# Antibody Fv substitutions against the CWC22 MI domain

The target is the MI domain of pre-mRNA-splicing factor CWC22 from Debaryomyces hansenii.

Target sequence: NYQKTVYLTVMSSMSSDEAVHKLIKLNFKKSNEEKYKNNEILVDMIIKCCSQEKTYSKYYGVIGEKLCSMNKSWHTIFIDTFKKYYSTIHQFETNSLRNIGKFFGHLFASDKLAIERSWNVIR

Starting Fv, numbered sequentially along each chain: VH: QVQLVQSGAEVKKPGASVKVSCKASGYTFIFYQMNWVRQAPRQGLEWMGMIIIFNGETRYAQKFKDRVTMTRDTSTSTVYMELSSLRSEDTAVYYCARQEIRPSGFALDYWGQGTLVTVSS VL: DIVMTQTPLSLSVTPGQPASISCRSSESLEASDHPIRLYWYLHKPGQPPQLLIYLVSNRASGVPDRFSGSGSGTDFTLKISRVEAEDVGVYYCMQASRYPFTFGGGTKVEIK

In silico complex, binder last:
């Protein structure tokens, strides 16, 4: 049900700012370890929502930017998630892959995701 | 198919309240939002407010903020709009309209048949 | 609140002739993180309003291709290439850029 709440929050928000505001509140009272685990699921859900669009929407990239800008733990989660998706790239349909690629491309171009760590995975 | 069926016409006196219902079917209720829009005689469409079905959050136009309450019952797939302190200028047809969510934007894609509320002394 | 201004207030059109309806917003509807949320509705006599155009230029399901929408910034247009008897009604633009959603004042289209 956490996944459903994240999905509905992302899909009902009017702007990326509103989405981020509501998303970070979901784990406000949780321990650091619970937050981290839940935030891993949250990032997966954001990318899943993005991948299901007909074409890439900047809405998702801007959400990712804002989260990465908040603290180092978000940066780590996004890098780990990038590595996971890259290692399973063959499992995605062409449209999903295009949207996922544009999502991470957005983050790399914004300079909010460390290129050196990602470079090792791409190779 | 998507259907929004509203409660029947009502006649009220000034100062009373009215509660209009809108029962949804043909889709997964919590994945959409519901708006209320009214039209007074010889007037245009006027947005009153909306409710986010999954969590009950509401947004109201400033004009109605102190007099309108929107609620939902997920077990019956029904949305309610209650308007209090009625005045003659509240005489209108009241519509519920389903709000799409992303990715198609926030269009009001399906509308109920409308409920005439007449306020007269 | 974003004010939506429609012109003209009414149109009387010979069947088969084109019609054009303007909608202007009091502030830009552009956003960096989503498409422009501008919609057109038709309210025919005796029916609830129906969605015609979503996101400026996309026709809703079942809407004939004689209807087209365009615009950007603060200026938007609905065009009917050949008006037919069934197109009679009042046309409204609506913005959903932010709450409260707001409608234009309406444009009544009639047949001469």
């Amino acid at each position: 049900n956490y996944q459903k709440t994240v999905y509905l929050t992302v899909m009902s928000s009017m702007s990326s700012d509103e989405a981020v505001h509501k998303l970070i509140k979901l784990n406000f009272k949780k321990s650091n370890e619970e937050k981290y685990k839940n935030n891993e699921i949250l990032v997966d859900m954001i990318i899943k929502c993005c991948s299901q669009e007909k074409t890439y929407s900047k809405y998702y990239g801007v959400i990712g930017e804002k989260l990465c800008s908040m603290n180092k733990s978000w940066h780590t989660i996004f890098i780990d998630t990038f590595k996971k998706y890259y290692s399973t790239i063959h499992q995605f349909e062409t449209n999903s892959l295009r949207n996922i690629g544009k999502f991470f491309g957005h983050l790399f171009a914004s300079d909010k995701l460390a290129i050196e760590r990602s470079w090792n995975v791409i190779r | 198919q998507v259907q929004l069926v509203q409660s029947g016409a009502e006649v009220k006196k000034p100062g009373a309240s009215v509660k209009v219902s809108c029962k949804a079917s043909g889709y997964t209720f919590i994945f959409y939002q519901m708006n209320w829009v009214r039209q007074a005689p010889r007037q245009g469409l006027e947005w009153m407010g909306m409710i986010i079905i999954f969590n009950g959050e509401t947004r109201y136009a400033q004009k109605f903020k102190d007099r309108v309450t929107m609620t939902r019952d997920t077990s019956t797939s029904t949305v309610y709009m209650e308007l209090s302190s009625l005045r003659s200028e509240d005489t209108a047809v009241y519509y519920c309209a389903r709000q799409e969510i992303r990715p198609s934007g926030f269009a009001l894609d399906y509308w109920g048949q409308g409920t005439l509320v007449t306020v007269s002394s | 609140d974003i004010v939506m201004t429609q012109t003209p207030l009414s149109l009387s059109v010979t069947p088969g002739q084109p019609a054009s309806i303007s909608c202007r917003s009091s502030e830009s509807l552009e956003a960096s993180d989503h498409p422009i949320r501008l919609y057109w509705y038709l309210h025919k006599p005796g029916q609830p309003p129906q969605l015609l155009i979503y996101l400026v230029s996309n026709r809703a399901s079942g809407v004939p291709d004689r209807f087209s929408g365009s615009g950007s910034g603060t200026d938007f247009t609905l065009k009917i290439s050949r008006v037919e008897a069934e197109d009679v009604g009042v046309y409204y633009c609506m913005q959903a850029s932010r709450y409260p959603f707001t409608f234009g004042g309406g444009t009544k289209v009639e047949i001469k």

All structures and outcomes here are predicted rather than measured, and real binding may differ.

## Heavy-chain R102->S with light-chain D33->F/R98->W

This variant ranks far worse than the starting design. Originally, heavy-chain R102 lies against target M11 and Y59 and shares a backbone hydrogen bond with M11. Light-chain D33 hydrogen-bonds to target S16 and Y59, while light-chain R98 only grazes target M14. The variant cannot be placed reliably on the target, so its contacts are unknown and no single substitution can be blamed.

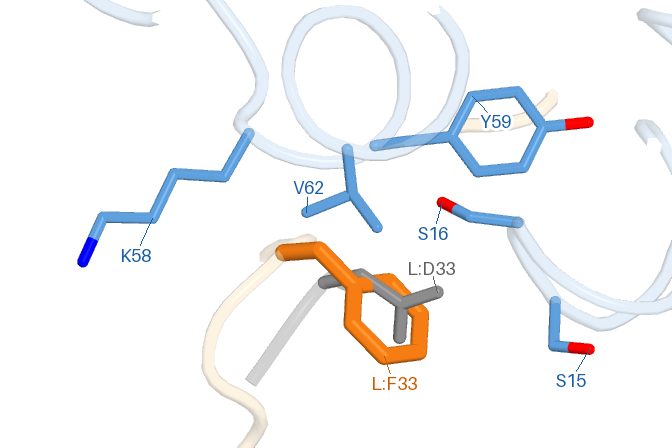
Light-chain D33->F is shown with the old side chain in gray, the new in orange, and target S15, S16, K58, Y59 and V62 in blue. Each close-up shows one of several predicted models, with close polar atoms joined by dashes; the text goes by what most predictions agree on, which may be fewer bonds.

## Light-chain R37->M

Predicted binding is slightly stronger with light-chain R37->M, and this variant becomes the running best. Arginine hydrogen-bonds to the backbone of target M14, whereas methionine makes no persistent contact. The small gain may be indirect, since heavy-chain F31 now meets target K4 and heavy-chain F106 meets target S13.

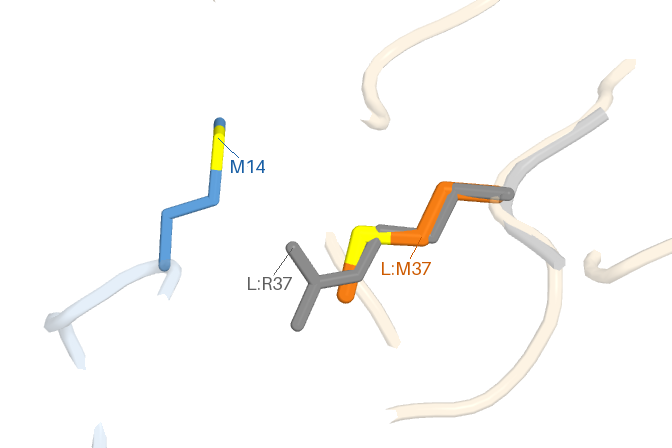
Light-chain R37->M is shown beside target M14.

## Heavy-chain R102->S

On its own, heavy-chain R102->S ranks far worse. In the running best, the arginine contacts target M11 and Y59 and also hydrogen-bonds to the target backbone at S13 and M14. With serine, no dependable binding arrangement emerges. Serine is probably too short to supply either the packing of arginine's long stem or the bonds made by its tip.

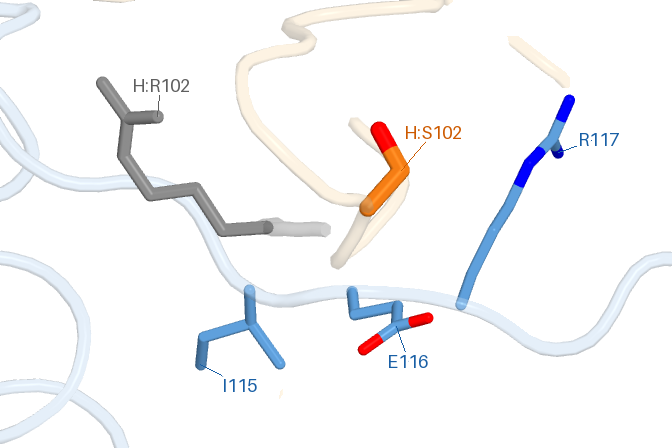
Heavy-chain R102->S is shown with target I115, E116 and R117, the earlier binder superimposed on the variant's pose.

## Heavy-chain F31->K/I101->L with light-chain M37->W

The ranking is essentially unchanged by these substitutions, and they are not kept. Light-chain W37 gains packing against target M14, and heavy-chain L101 touches target M11 and S12 as isoleucine does. However, heavy-chain F31 rests on target K4 and L8, while the lysine replacing it only brushes L8. Heavy-chain R102 also loses its bond to target M14. The gains and losses plausibly cancel.

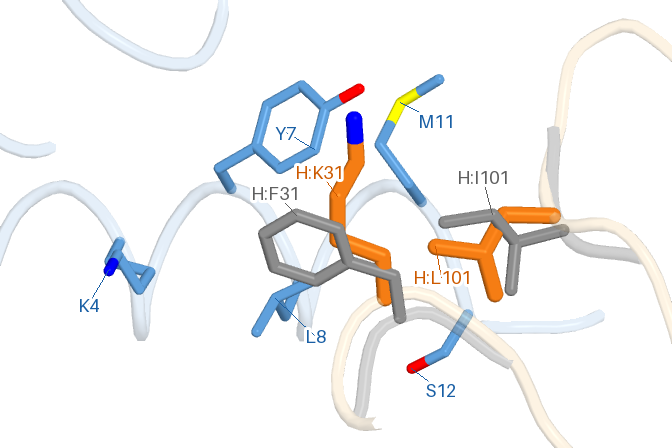
Heavy-chain F31->K/I101->L is shown with target K4, Y7, L8, M11 and S12.

## Light-chain D33->Q

Light-chain D33->Q gives weaker predicted binding than the running best. Glutamine retains the hydrogen bonds to target S16 and Y59 and adds one to S57, but loses aspartate's contact with target V62. Heavy-chain I101 and F106 both lose their packing against target S12. The longer, neutral side chain may shift how the heavy chain sits, at a cost the added bond does not repay.

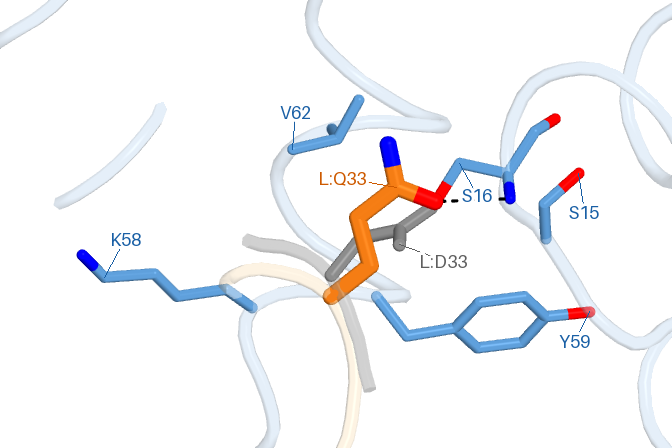
Light-chain D33->Q appears among target S15, S16, K58, Y59 and V62.

## Heavy-chain S104->Q with light-chain H34->Y/A96->I

This combination ranks worse. Light-chain I96 packs against target M14, which alanine scarcely reaches, but light-chain Y34 gives up histidine's faint contact with that methionine. Heavy-chain position 104 has no stable partner before or after. Elsewhere, heavy-chain F31 leaves target K4 and heavy-chain R102 loses its bond to target M14, which may outweigh the added packing.

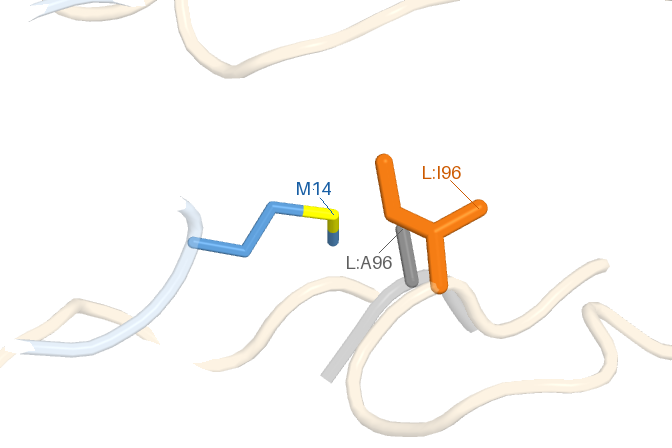
Light-chain A96->I is shown next to target M14.

## Heavy-chain I101->L with light-chain H34->Y/M37->W

Predicted binding is weaker for this variant. Heavy-chain L101 preserves the contacts with target M11 and S12, while light-chain Y34 and W37 gain packing against target S15 and M14, respectively. Yet light-chain Y99 separates from target M14, and light-chain D33 loses its backbone bond to target Y59. Light-chain H34->Y is shared with the preceding variant, so its larger ring is a suspect, although it is not tested alone.

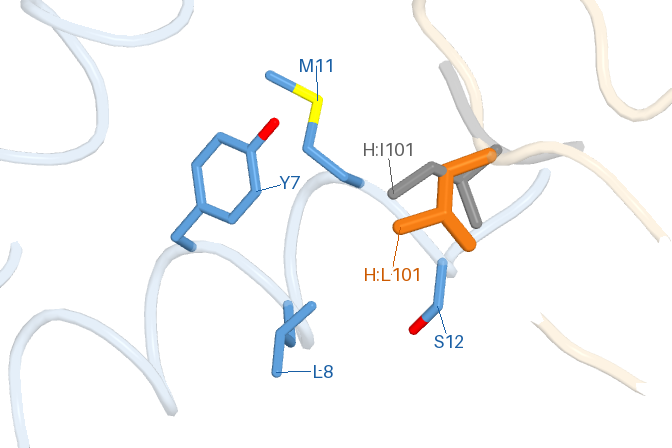
Heavy-chain I101->L is drawn with target Y7, L8, M11 and S12.

## Heavy-chain I101->L with light-chain M37->W/A96->I

Together these substitutions rank better, and all enter the running best. Light-chain W37 and I96 both press against target M14, where their predecessors make little or no contact. Heavy-chain L101 still touches target M11 and S12, and heavy-chain P103 joins it at M11. Fuller hydrophobic enclosure of these methionines seems to outweigh the hydrogen bonds lost between heavy-chain R102 and target M14 and between light-chain D33 and target Y59. Each substitution also occurs in an earlier variant that brings no gain, so the credit belongs to the combination.

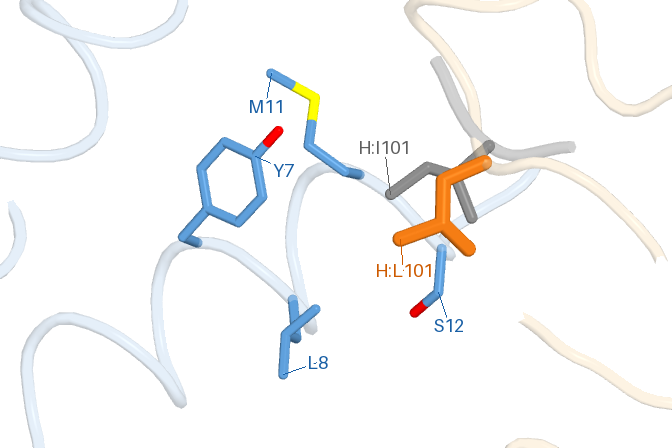
Target Y7, L8, M11 and S12 are shown around heavy-chain I101->L.

## Heavy-chain F54->H with light-chain W37->R/I96->A

Against the new running best, this variant ranks worse. Heavy-chain H54 keeps phenylalanine's contact with target L8. The light-chain reversions strip packing from target M14, leaving arginine bonded to its backbone and alanine hardly in reach. Heavy-chain R102 also loses its packing and backbone bond with target M11. Poorer coverage of the methionines is a likely cause, though a cost from histidine cannot be excluded.

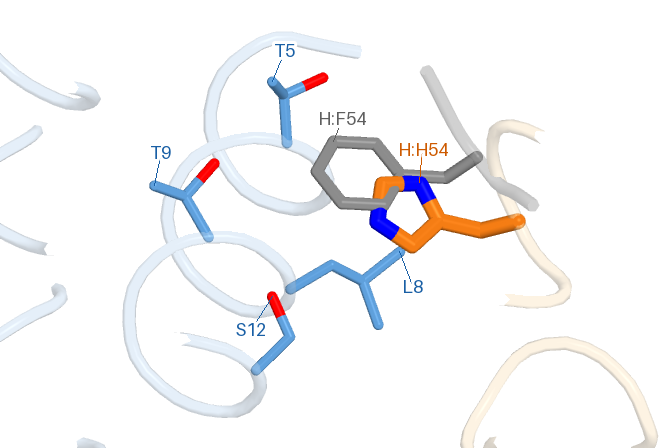
Heavy-chain F54->H is shown with target T5, L8, T9 and S12.

## Heavy-chain Q33->L/S104->Q with light-chain S97->T

These substitutions make predicted binding slightly stronger and are carried forward. Heavy-chain Q33 skims target S12, and leucine there skims M14 as well. The other substituted positions make no lasting target contact in either form. Heavy-chain R102 regains its bond to the backbone of target M14. Heavy-chain R59 loses a salt bridge to target E18 but also escapes the like charge of target K22. These mixed changes do not clearly explain the gain.

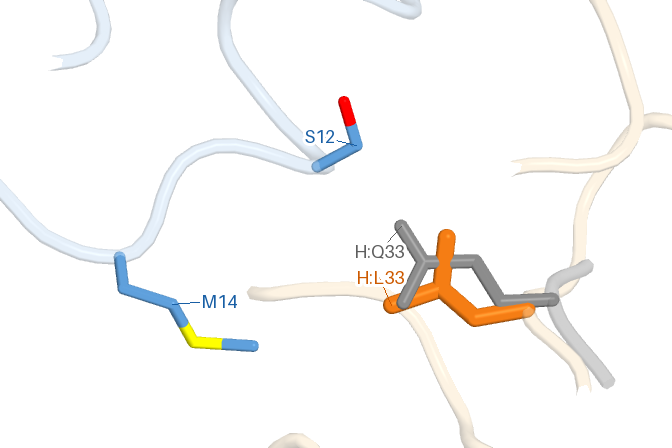
Heavy-chain Q33->L appears beside target S12 and M14.

## Heavy-chain Q99->A/R102->I with light-chain S32->E

The variant ranks far worse than the running best. Before substitution, heavy-chain Q99 and light-chain S32 have only marginal contact with target M14 and K58, respectively, whereas heavy-chain R102 engages target M11, S13, M14 and Y59. The new complex is too uncertain to interpret. Loss of the arginine is the likeliest cause, as isoleucine's side chain cannot donate hydrogen bonds.

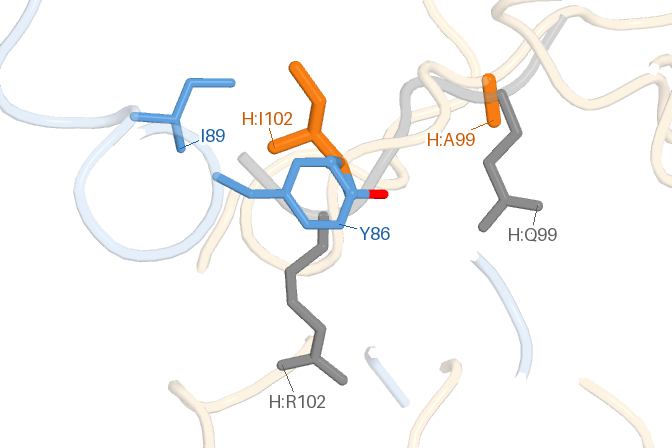
Heavy-chain Q99->A/R102->I is shown with target Y86 and I89, the earlier binder superimposed on the variant's pose.

## Heavy-chain L101->G

With heavy-chain L101->G, predicted binding is weaker. Leucine sits against target M11 and S12, while glycine retains only a glancing contact with M11. Target M14 also loses its bond from heavy-chain R102 and its packing with light-chain Y99. An aliphatic side chain here probably both fills space and steadies a loop that glycine makes more flexible.

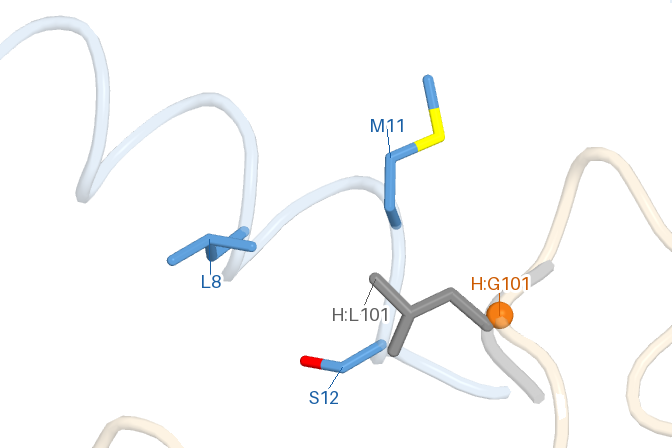
Heavy-chain L101->G is drawn with target L8, M11 and S12.

## Heavy-chain F31->I/R102->S with light-chain W37->R

A far worse ranking follows from this combination. The Fv shifts on the target, and heavy-chain S102 hydrogen-bonds to target E53 in place of arginine's contacts. Heavy-chain I31 fails to keep phenylalanine's hold on target K4 and L8, and light-chain R37 exchanges packing against target M14 for a bond to its backbone. Given its earlier effect alone, the serine probably accounts for much of the decline.

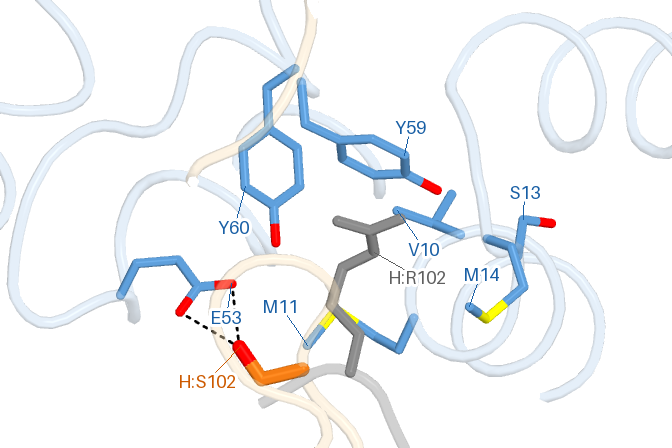
Heavy-chain R102->S is shown among target V10, M11, S13, M14, E53, Y59 and Y60.

## Heavy-chain R102->F

Heavy-chain R102->F makes predicted binding far weaker. Phenylalanine preserves the backbone bond with target M11, packs against target M11 and Y59, and even reaches target S57. It cannot, however, reproduce arginine's hydrogen bonds to the backbone of target S13 and M14. Bulk alone therefore appears insufficient, and the site seems to need arginine's charged, hydrogen-donating tip.

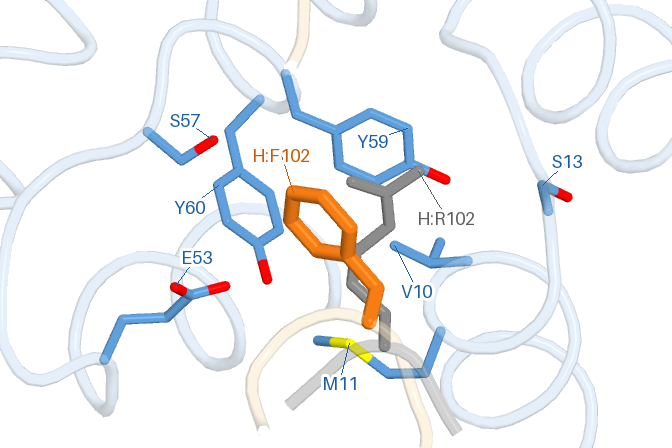
Heavy-chain R102->F is shown among target V10, M11, S13, E53, S57, Y59 and Y60.

## Heavy-chain R102->N/F106->P with light-chain W37->F

This variant ranks far worse, and the running best stands. Besides the arginine, it replaces heavy-chain F106, which covers target S12 and M14, and light-chain W37, which also lies against target M14. The prediction offers no trustworthy placement from which to read new contacts. Asparagine's short reach and proline's constrained backbone may both contribute, but their effects cannot be separated.

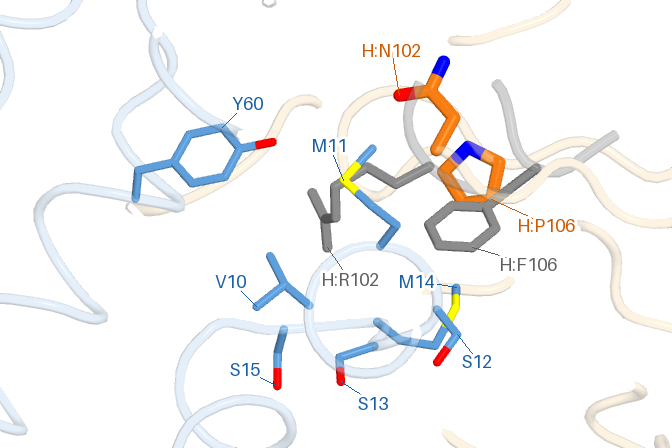
Heavy-chain R102->N/F106->P is shown with target V10 through S15 and Y60.

## The overall best design and what the target favors

The best design carries heavy-chain Q33->L/I101->L/S104->Q and light-chain R37->W/A96->I/S97->T. It ranks far better than the start, and its interface is predicted with confidence.

Final sequence: VH: QVQLVQSGAEVKKPGASVKVSCKASGYTFIFYLMNWVRQAPRQGLEWMGMIIIFNGETRYAQKFKDRVTMTRDTSTSTVYMELSSLRSEDTAVYYCARQELRPQGFALDYWGQGTLVTVSS VL: DIVMTQTPLSLSVTPGQPASISCRSSESLEASDHPIWLYWYLHKPGQPPQLLIYLVSNRASGVPDRFSGSGSGTDFTLKISRVEAEDVGVYYCMQITRYPFTFGGGTKVEIK

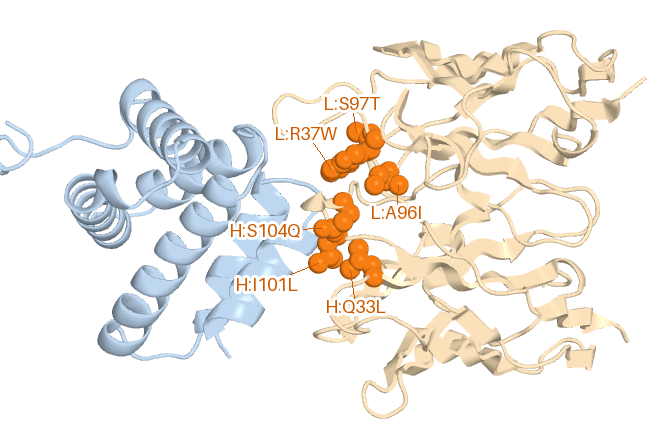
The whole final complex is shown with the target in pale blue, the binder in pale orange, and side chains that differ from the start as orange spheres.

Above all, the predictions favor arginine at heavy-chain position 102, where it packs against target M11 and Y59 and bonds to the backbone of target S13 and M14. Around it, they favor hydrophobic cover for the target's methionines: heavy-chain L101 and P103 at M11, and aromatic heavy-chain F106 and light-chain W37 and Y99 at M14, in combination with light-chain I96. Aspartate is preferred to glutamine at light-chain position 33, beside target S16. The best design also retains heavy-chain F31 and F54 against target L8 and a salt bridge from heavy-chain E57 to target K22, although no variant isolates their value.

The predictions disfavor every tested replacement of heavy-chain R102, glycine at heavy-chain position 101 and, less certainly, tyrosine at light-chain position 34. An added hydrogen bond or packing contact is not in itself expected to strengthen binding, particularly if it loosens the fit along target M11 to M14.